Client: The target is a bacterial DUF4259 domain-containing protein.

Target sequence: MGTWSTDPFGNDTAVDWIYALVEANDLSFIAETLQNVIDIGSDYLEVPEADEAIAAADTIARLKGNFYVKNSYTESLDQWVQNHKLTPPQALVDLAILAMNRILTEPSELLELWQDSEDFDDWAREIQDLKDRLR

Starting nanobody sequence: QVQLVESGGGSVQAGGSLRLSCAASGYTDNISQMAWFRQAPGKGDERVAVILRTSGYTNYADSVKGRFTISQDNAKNTVYLQMNSLKPEDTALYYCASKEKGNPSRSYDNWGQGTQVTVSS

Computed backbone of the complex, before any changes:
């Protein structure tokens, strides 16, 4: 179980998050996921909460039609998006951007791990791209 | 520990309005969301409304959308359910629930005792 790429669904935590999402019929699970990051406040933000929030933010972008990539890992997510065609309200979009900014701010375990990696610039660019796709 | 106490239930004629309150006490800083559930005779539990405490995000069951409004007053640690255009099928025991920060499950951590709402034709 791990991480194999810098994209939002390039890790086991994000892919497992999809299993919970596809049971939902509204946006409350997505909102709850993003709020978990905000509720950390200034405390240490751990990887699972950050990875799930990135997945949730990318799902909002997909609901808006602004997806990054479709592949075998996102197949059930993309079907859920097609079947539910929910419109994310601006408040949810704003929450997603706030959560992405929190992930990029110390203390953040995910930020620290990528900063120590050859792939940091790629990961940071993908988070900025995600924020752009949310707007 | 969080304690939840509902109030505002009662009897009303169809088309009427009621406002329910759920006062939270104890370790209320740990609450991430509050919800209203109802249980009608012979039916299962239904979550009618939810509010996320920090963001203010709300969602409603289709059966009440447009008629019920959840709101919060965080200074008083209280959530409200404004119920308008009430119908006989809204007759139920209404109870609130709270979920703590960091709880990943679909289950709520704290439950109130409930307040009865009866809507007559």
């Amino acid at each position: 179980m791990g991480t194999w790429s810098t994209d939002p669904f390039g890790n086991d935590t994000a892919v497992d998050w999809i299993y919970a999402l596809v049971e939902a019929n509204d946006l409350s699970f997505i909102a709850e996921t993003l709020q978990n990051v905000i509720d950390i406040g200034s405390d240490y933000l751990e990887v699972p909460e950050a990875d799930e929030a990135i997945a949730a933010a990318d799902t909002i972008a997909r609901l808006k039609g602004n997806f990054y990539v479709k592949n075998s890992y996102t197949e059930s997510l993309d079907q859920w998006v097609q079947n539910h065609k929910l419109t994310p309200p601006q408040a949810l979009v704003d929450l997603a951007i706030l959560a992405m900014n929190r992930i990029l701010t110390e203390p953040s375990e995910l930020l620290e791990l990528w900063q120590d990696s050859e792939d940091f610039d790629d990961w940071a660019r993908e988070i900025q791209d995600l924020k752009d796709r949310l707007r | 520990q969080v304690q939840l106490v509902e109030s505002g239930g009662g009897s009303v004629q169809a088309g009427g309005s009621l406002r329910l309150s759920c006062a939270a006490s104890g370790y209320t800083d740990n609450i991430s969301q509050m919800a209203w559930f109802r249980q009608a005779p012979g039916k299962g539990d239904e979550r009618v409304a939810v509010i996320l405490r920090t963001s203010g995000y709300t969602n409603y069951a289709d059966s009440v959308k447009g008629r019920f409004t959840i709101s919060q007053d965080n200074a008083k640690n209280t959530v409200y359910l404004q119920m308008n255009s009430l119908k006989p099928e809204d007759t139920a025991l209404y109870y609130c629930a709270s979920k703590e920060k960091g709880n990943p499950s679909r289950s709520y951590d704290n439950w109130g005792q409930g307040t009865q709402v009866t809507v007559s034709s």

Consultant: Every structure and every change in binding here is a computational prediction, unconfirmed by measurement.

Client: Does the T54→N variant show enhanced predicted affinity over the starting nanobody?

Consultant: No, diminished. In CDR2, T54 rests against the target's Q35 and hydrogen-bonds to both Q35 and D39. With asparagine, no reliable binding pose emerges, so a poorer fit there is only an inference. T54 stays.

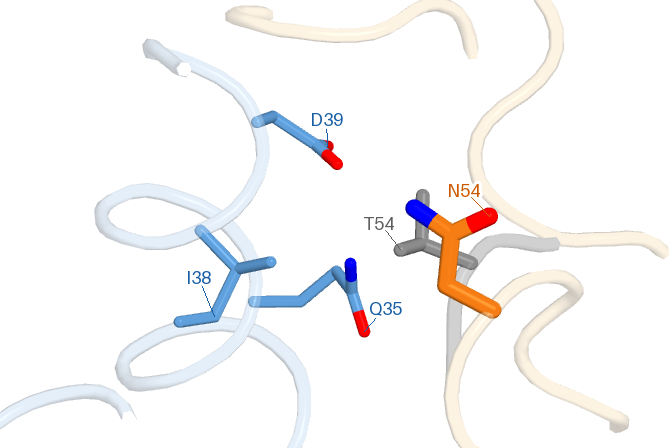
T54→N beside target Q35, I38 and D39, with the old side chain gray, the new one orange and target residues blue. In every panel, a dashed line is a polar contact in that particular model; the discussion ignores those that don't recur across predictions.

Client: After the P104→R mutation, does predicted binding go down?

Consultant: No, it goes up sharply. P104 in CDR3 has no steady contact, whereas arginine lies against the target's E49 and E52 and forms a salt bridge with E52. The binder's R106 also settles onto target F29. A long, positive side chain seems to suit this acidic patch. This becomes the working design.

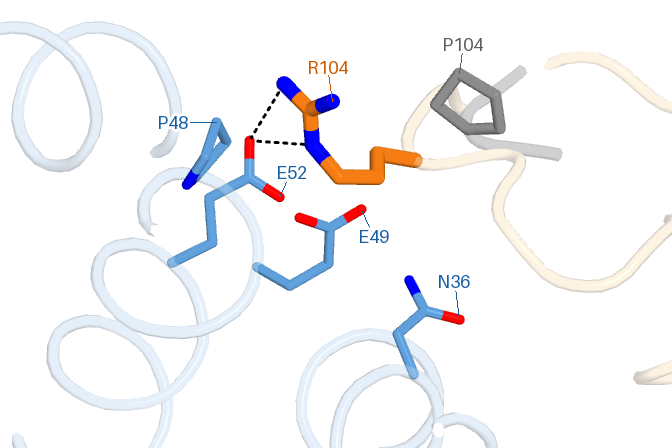
P104→R with target N36, P48, E49 and E52.

Client: Tell me plainly whether N103→F with S105→L helps or harms predicted binding.

Consultant: It harms. Both CDR3 residues originally just graze the target. F103 now meets target P48, E49 and E52, and L105 meets F29, but the binder's R104 and R106 lose their packing on E49, E52 and F29. The hydrophobic newcomers may crowd the arginines, though neither can be blamed alone. Both are dropped.

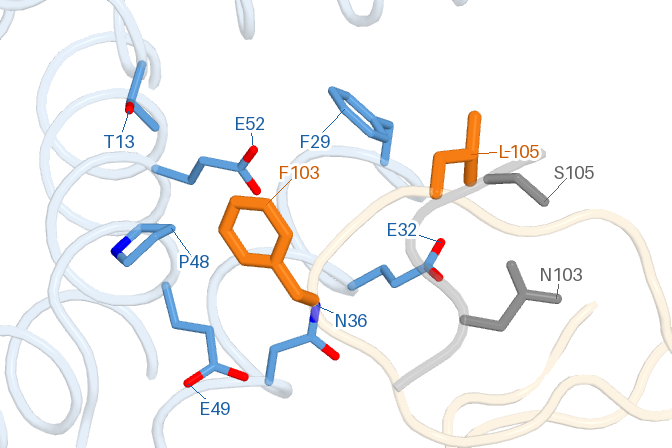
N103→F and S105→L, with the old binder laid onto the new pose, near target F29, P48, E49 and E52.

Client: What's the computed binding outcome of N59→R?

Consultant: A large reduction, so N59 stays. This CDR2 residue sits against the target's D26. Arginine might seem a natural partner for aspartate, but the variant has no dependable pose, leaving the cause unclear.

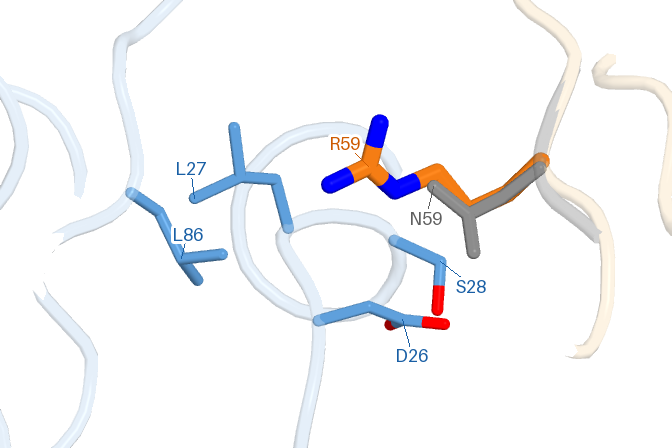
N59→R with target D26, L27, S28 and L86.

Client: Does Q33→S with V50→F enhance predicted affinity over the working design?

Consultant: Yes, and both are carried forward. In CDR1, serine preserves glutamine's hydrogen bond to target E32. In CDR2, valine only brushes target S28, while phenylalanine covers S28 and E32. Nearby, the binder's S32 trades a hydrogen bond to target Q35 for one to D39, and its T54 loses contacts with Q35. The smaller serine may make room for the ring, but their contributions cannot be separated.

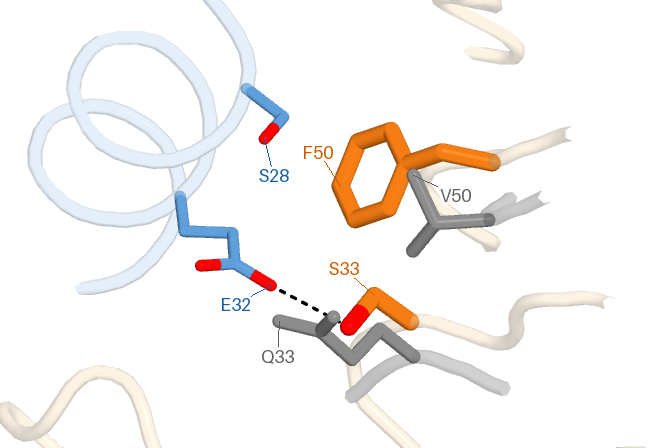
Q33→S and V50→F with target S28 and E32.

Client: Is binding expected to go down after Y108→M?

Consultant: No, it stays about level. Y108 in CDR3 hardly reaches target E32, and methionine makes no lasting contact, so the position appears peripheral. The working design keeps tyrosine.

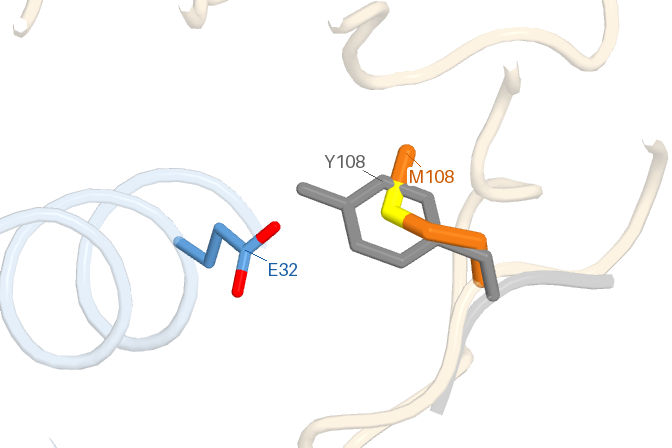
Y108→M with target E32.

Client: Does L52→N help or harm modelled binding?

Consultant: It harms it badly. L52 in CDR2 spans A31, E32 and Q35 on a target helix. Asparagine retains only Q35, the pose shifts, and binder S32 loses its bond to target D39. This spot probably needs leucine's nonpolar bulk, and L52 stays.

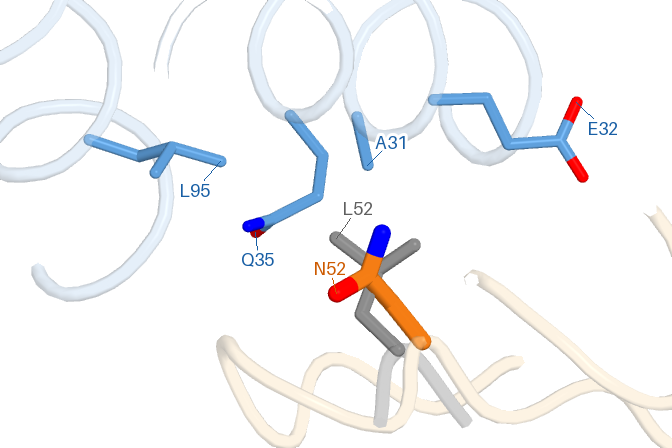
L52→N with target A31, E32, Q35 and L95.

Client: What's the predicted outcome of L52→M together with Y57→F?

Consultant: A reduction, so neither is kept. Methionine holds target A31 and Q35 but misses E32. Also in CDR2, F57 reaches target L27 and S28 beyond tyrosine's contact with A31, yet binder S32 again loses target D39. Leucine's branched shape or tyrosine's hydroxyl could matter; this pair cannot tell us which.

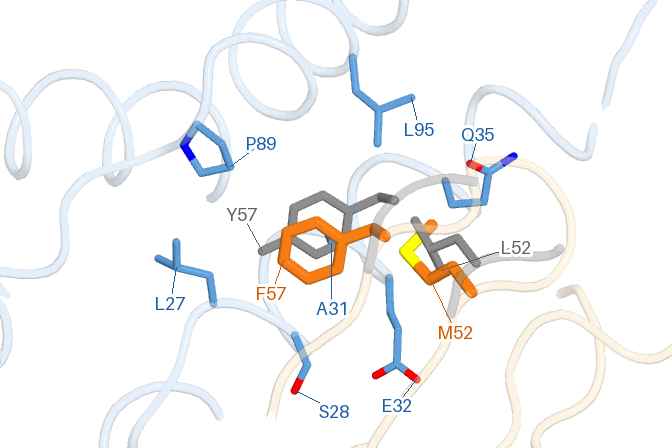
L52→M and Y57→F with target L27, S28, A31, E32 and Q35.

Client: Does the variant with S33→R and Y57→S show enhanced computed affinity?

Consultant: No, greatly diminished. S33's hydrogen bond to target E32 and Y57's packing on target A31 both vanish. The nanobody docks differently, with R33 forming salt bridges to target E46 and E109. These apparently cannot replace the original fit, and both mutations are discarded.

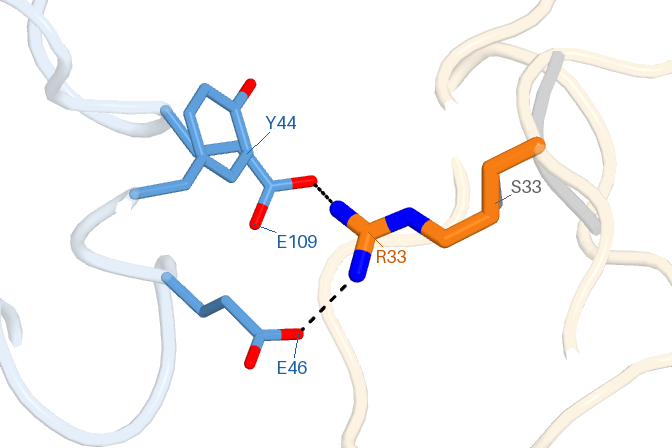
S33→R, with the old binder laid onto the new pose, near target Y44, E46 and E109.

Client: After K99→N, does predicted binding fall?

Consultant: Yes, steeply. K99 in CDR3 lies along target E32 and forms a salt bridge with it. The shorter, neutral asparagine offers only a hydrogen bond, and binder S32 lets go of target D39. Charge and reach probably both count, so lysine remains.

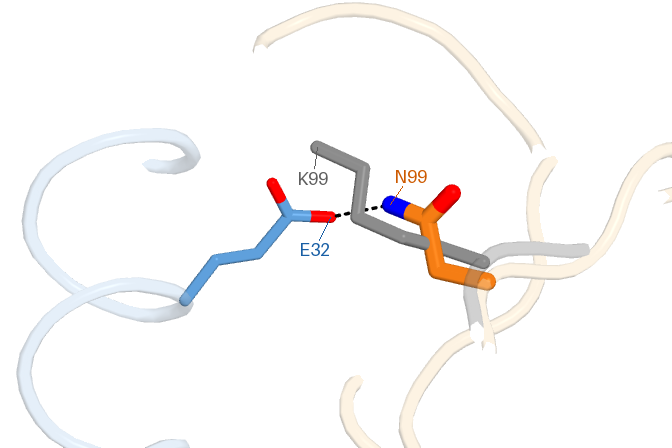
K99→N with target E32.

Client: Tell me whether R106→M is expected to help or harm binding.

Consultant: Harm. R106 in CDR3 stretches across target A20, E23, A24 and F29, with a salt bridge to E23. Methionine keeps only A24 and F29, which suggests that the charged tip adds something a nonpolar chain cannot. R106 is retained.

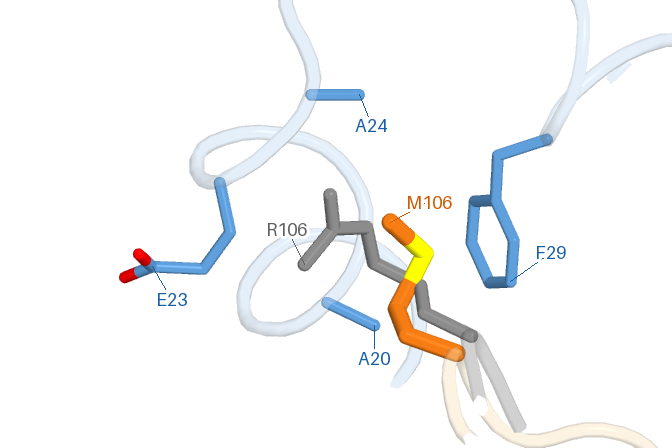
R106→M with target A20, E23, A24 and F29.

Client: What's the modelled binding outcome of F50→V plus R104→P?

Consultant: A large reduction. Restoring these starting residues removes the ring's packing on target S28 and E32 and the arginine's hold on target E49 and E52, leaving only glancing contacts. Binder T54 regains contacts with target Q35 and D39, apparently too little to compensate. This agrees with the earlier gains, and F50 and R104 stay.

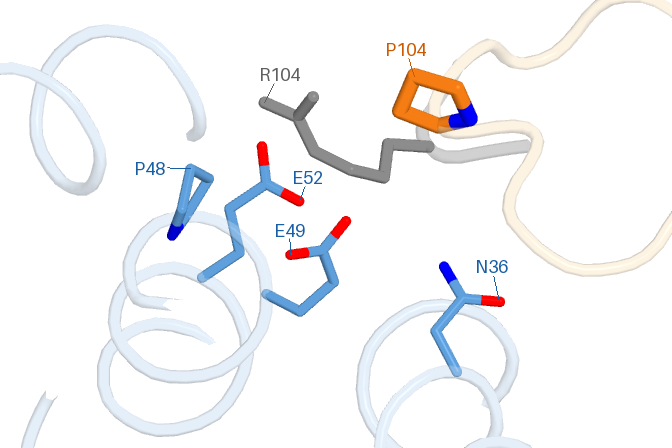
R104→P with target N36, P48, E49 and E52.

Client: Does G102→E enhance predicted affinity over the working design?

Consultant: No, it diminishes it. G102 in CDR3 skims target N36, while glutamate finds no steady partner. The binder gains some CDR2 contacts, but loses the hydrogen bonds from its N103 backbone to target N36 and from its S32 to target D39. The loop may need glycine's flexibility, or the acidic surface may repel glutamate. Glycine stays.

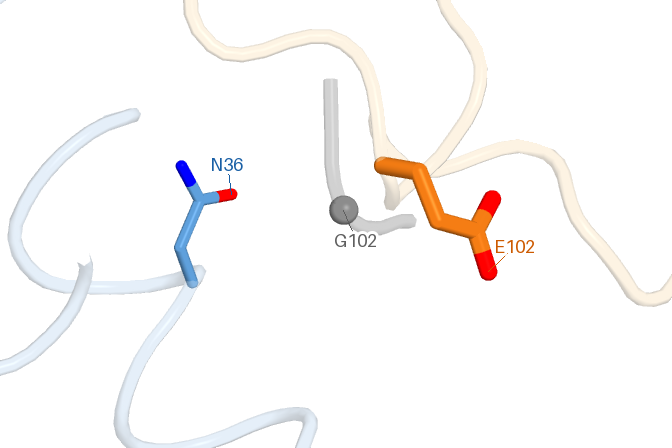
G102→E with target N36.

Client: With N59→S and S105→V, does computed binding go down?

Consultant: Yes, it does. Serine barely reaches target D26, where asparagine packs. V105 presses on target F29 and E32, where S105 only grazes F29, but the binder's S33 and K99 lose their hold on E32, salt bridge included. Valine may displace better partners, although its effect is not isolated. Neither mutation is kept.

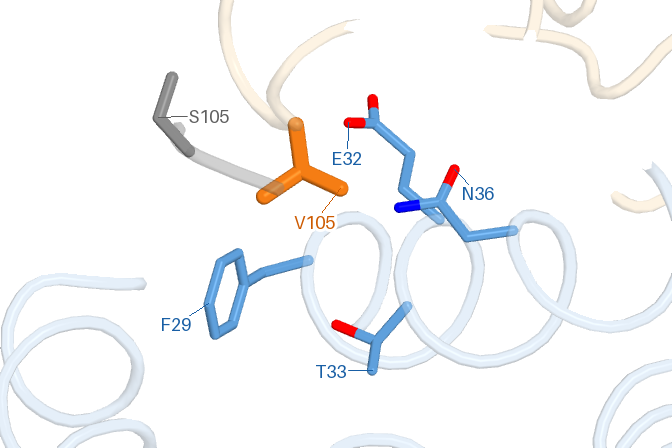
S105→V with target F29, E32, T33 and N36.

Client: Plainly, does Y57→E help or harm predicted binding?

Consultant: It harms it greatly. Tyrosine's ring rests on target A31, whereas glutamate merely skirts target P89, A91 and L92. A charge is probably unwelcome among these nonpolar residues. Y57 stays.

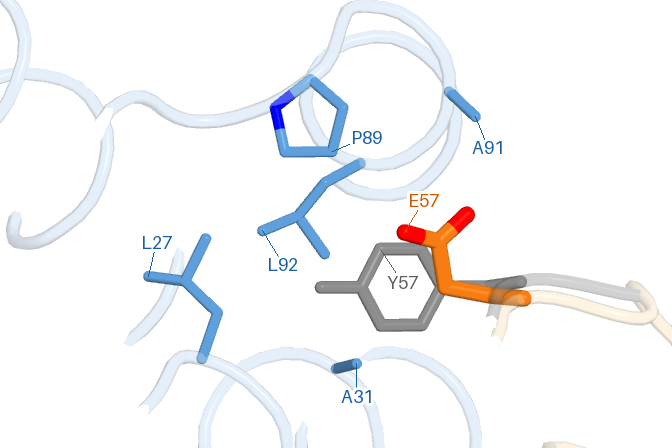
Y57→E with target L27, A31, P89, A91 and L92.

Client: What's the expected binding outcome of S55→A?

Consultant: An improvement. S55 in CDR2 makes only faint contact with target Q35 and L95, while alanine sits against L95. Binder T54 gains a hydrogen bond to target Q35, and binder Y57 extends onto target L27 and S28. Removing the hydroxyl plausibly lets the loop settle beside the leucine. A55 joins the working design.

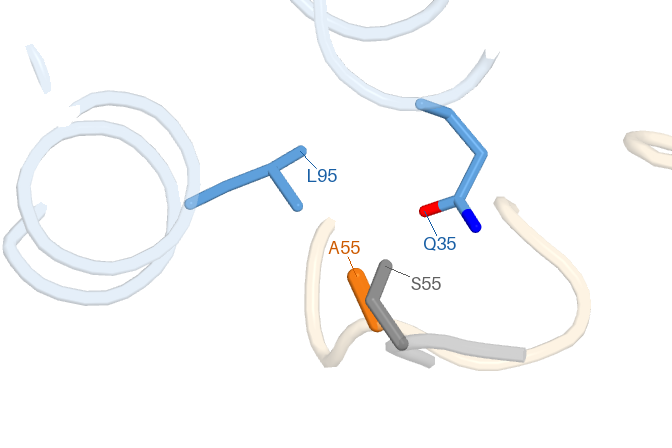
S55→A with target Q35 and L95.

Client: Which design comes out best overall?

Consultant: The one carrying Q33→S, V50→F, S55→A and P104→R. It is predicted to bind far better than the start, with a confidently modelled interface.

Final sequence: QVQLVESGGGSVQAGGSLRLSCAASGYTDNISSMAWFRQAPGKGDERVAFILRTAGYTNYADSVKGRFTISQDNAKNTVYLQMNSLKPEDTALYYCASKEKGNRSRSYDNWGQGTQVTVSS

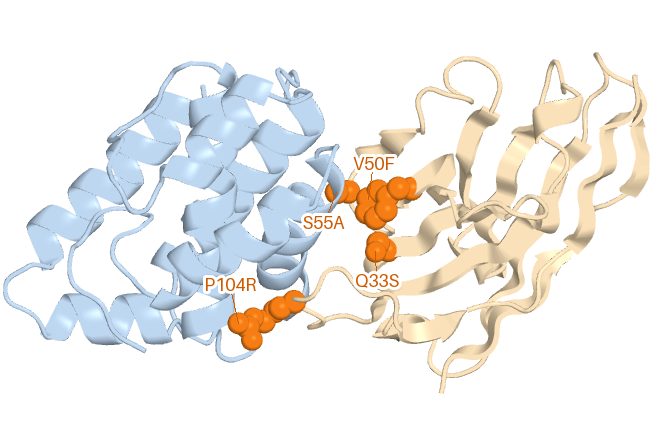
The whole final complex, with the target pale blue, the binder pale orange and side chains that differ from the start as orange spheres.

Client: What does this target want from a binder?

Consultant: The predictions favor long, positive CDR3 side chains facing the target's glutamates: K99 at E32, R104 at E52 and R106 at E23. In CDR2 they favor well-fitted nonpolar surfaces: aromatic F50 on target S28 and E32, branched L52 on target A31, E32 and Q35, small A55 beside target L95, and the Y57 ring over target L27, S28, A31 and P89. F50's gain appears alongside S33, so those two are best kept together.

Polar contacts complete the modelled interface. The binder's small S32, S33 and T54 hydrogen-bond to target D39, E32 and Q35 respectively, while its N59 and framework R47 meet target D26.

The predictions argue against removing the CDR3 charges, placing glutamate at binder position 57 or 102, putting asparagine at 52 or 54, or putting arginine at 59. They also suggest caution with hydrophobic residues at 103 and 105, since the variants carrying them gain packing while disturbing their charged neighbours.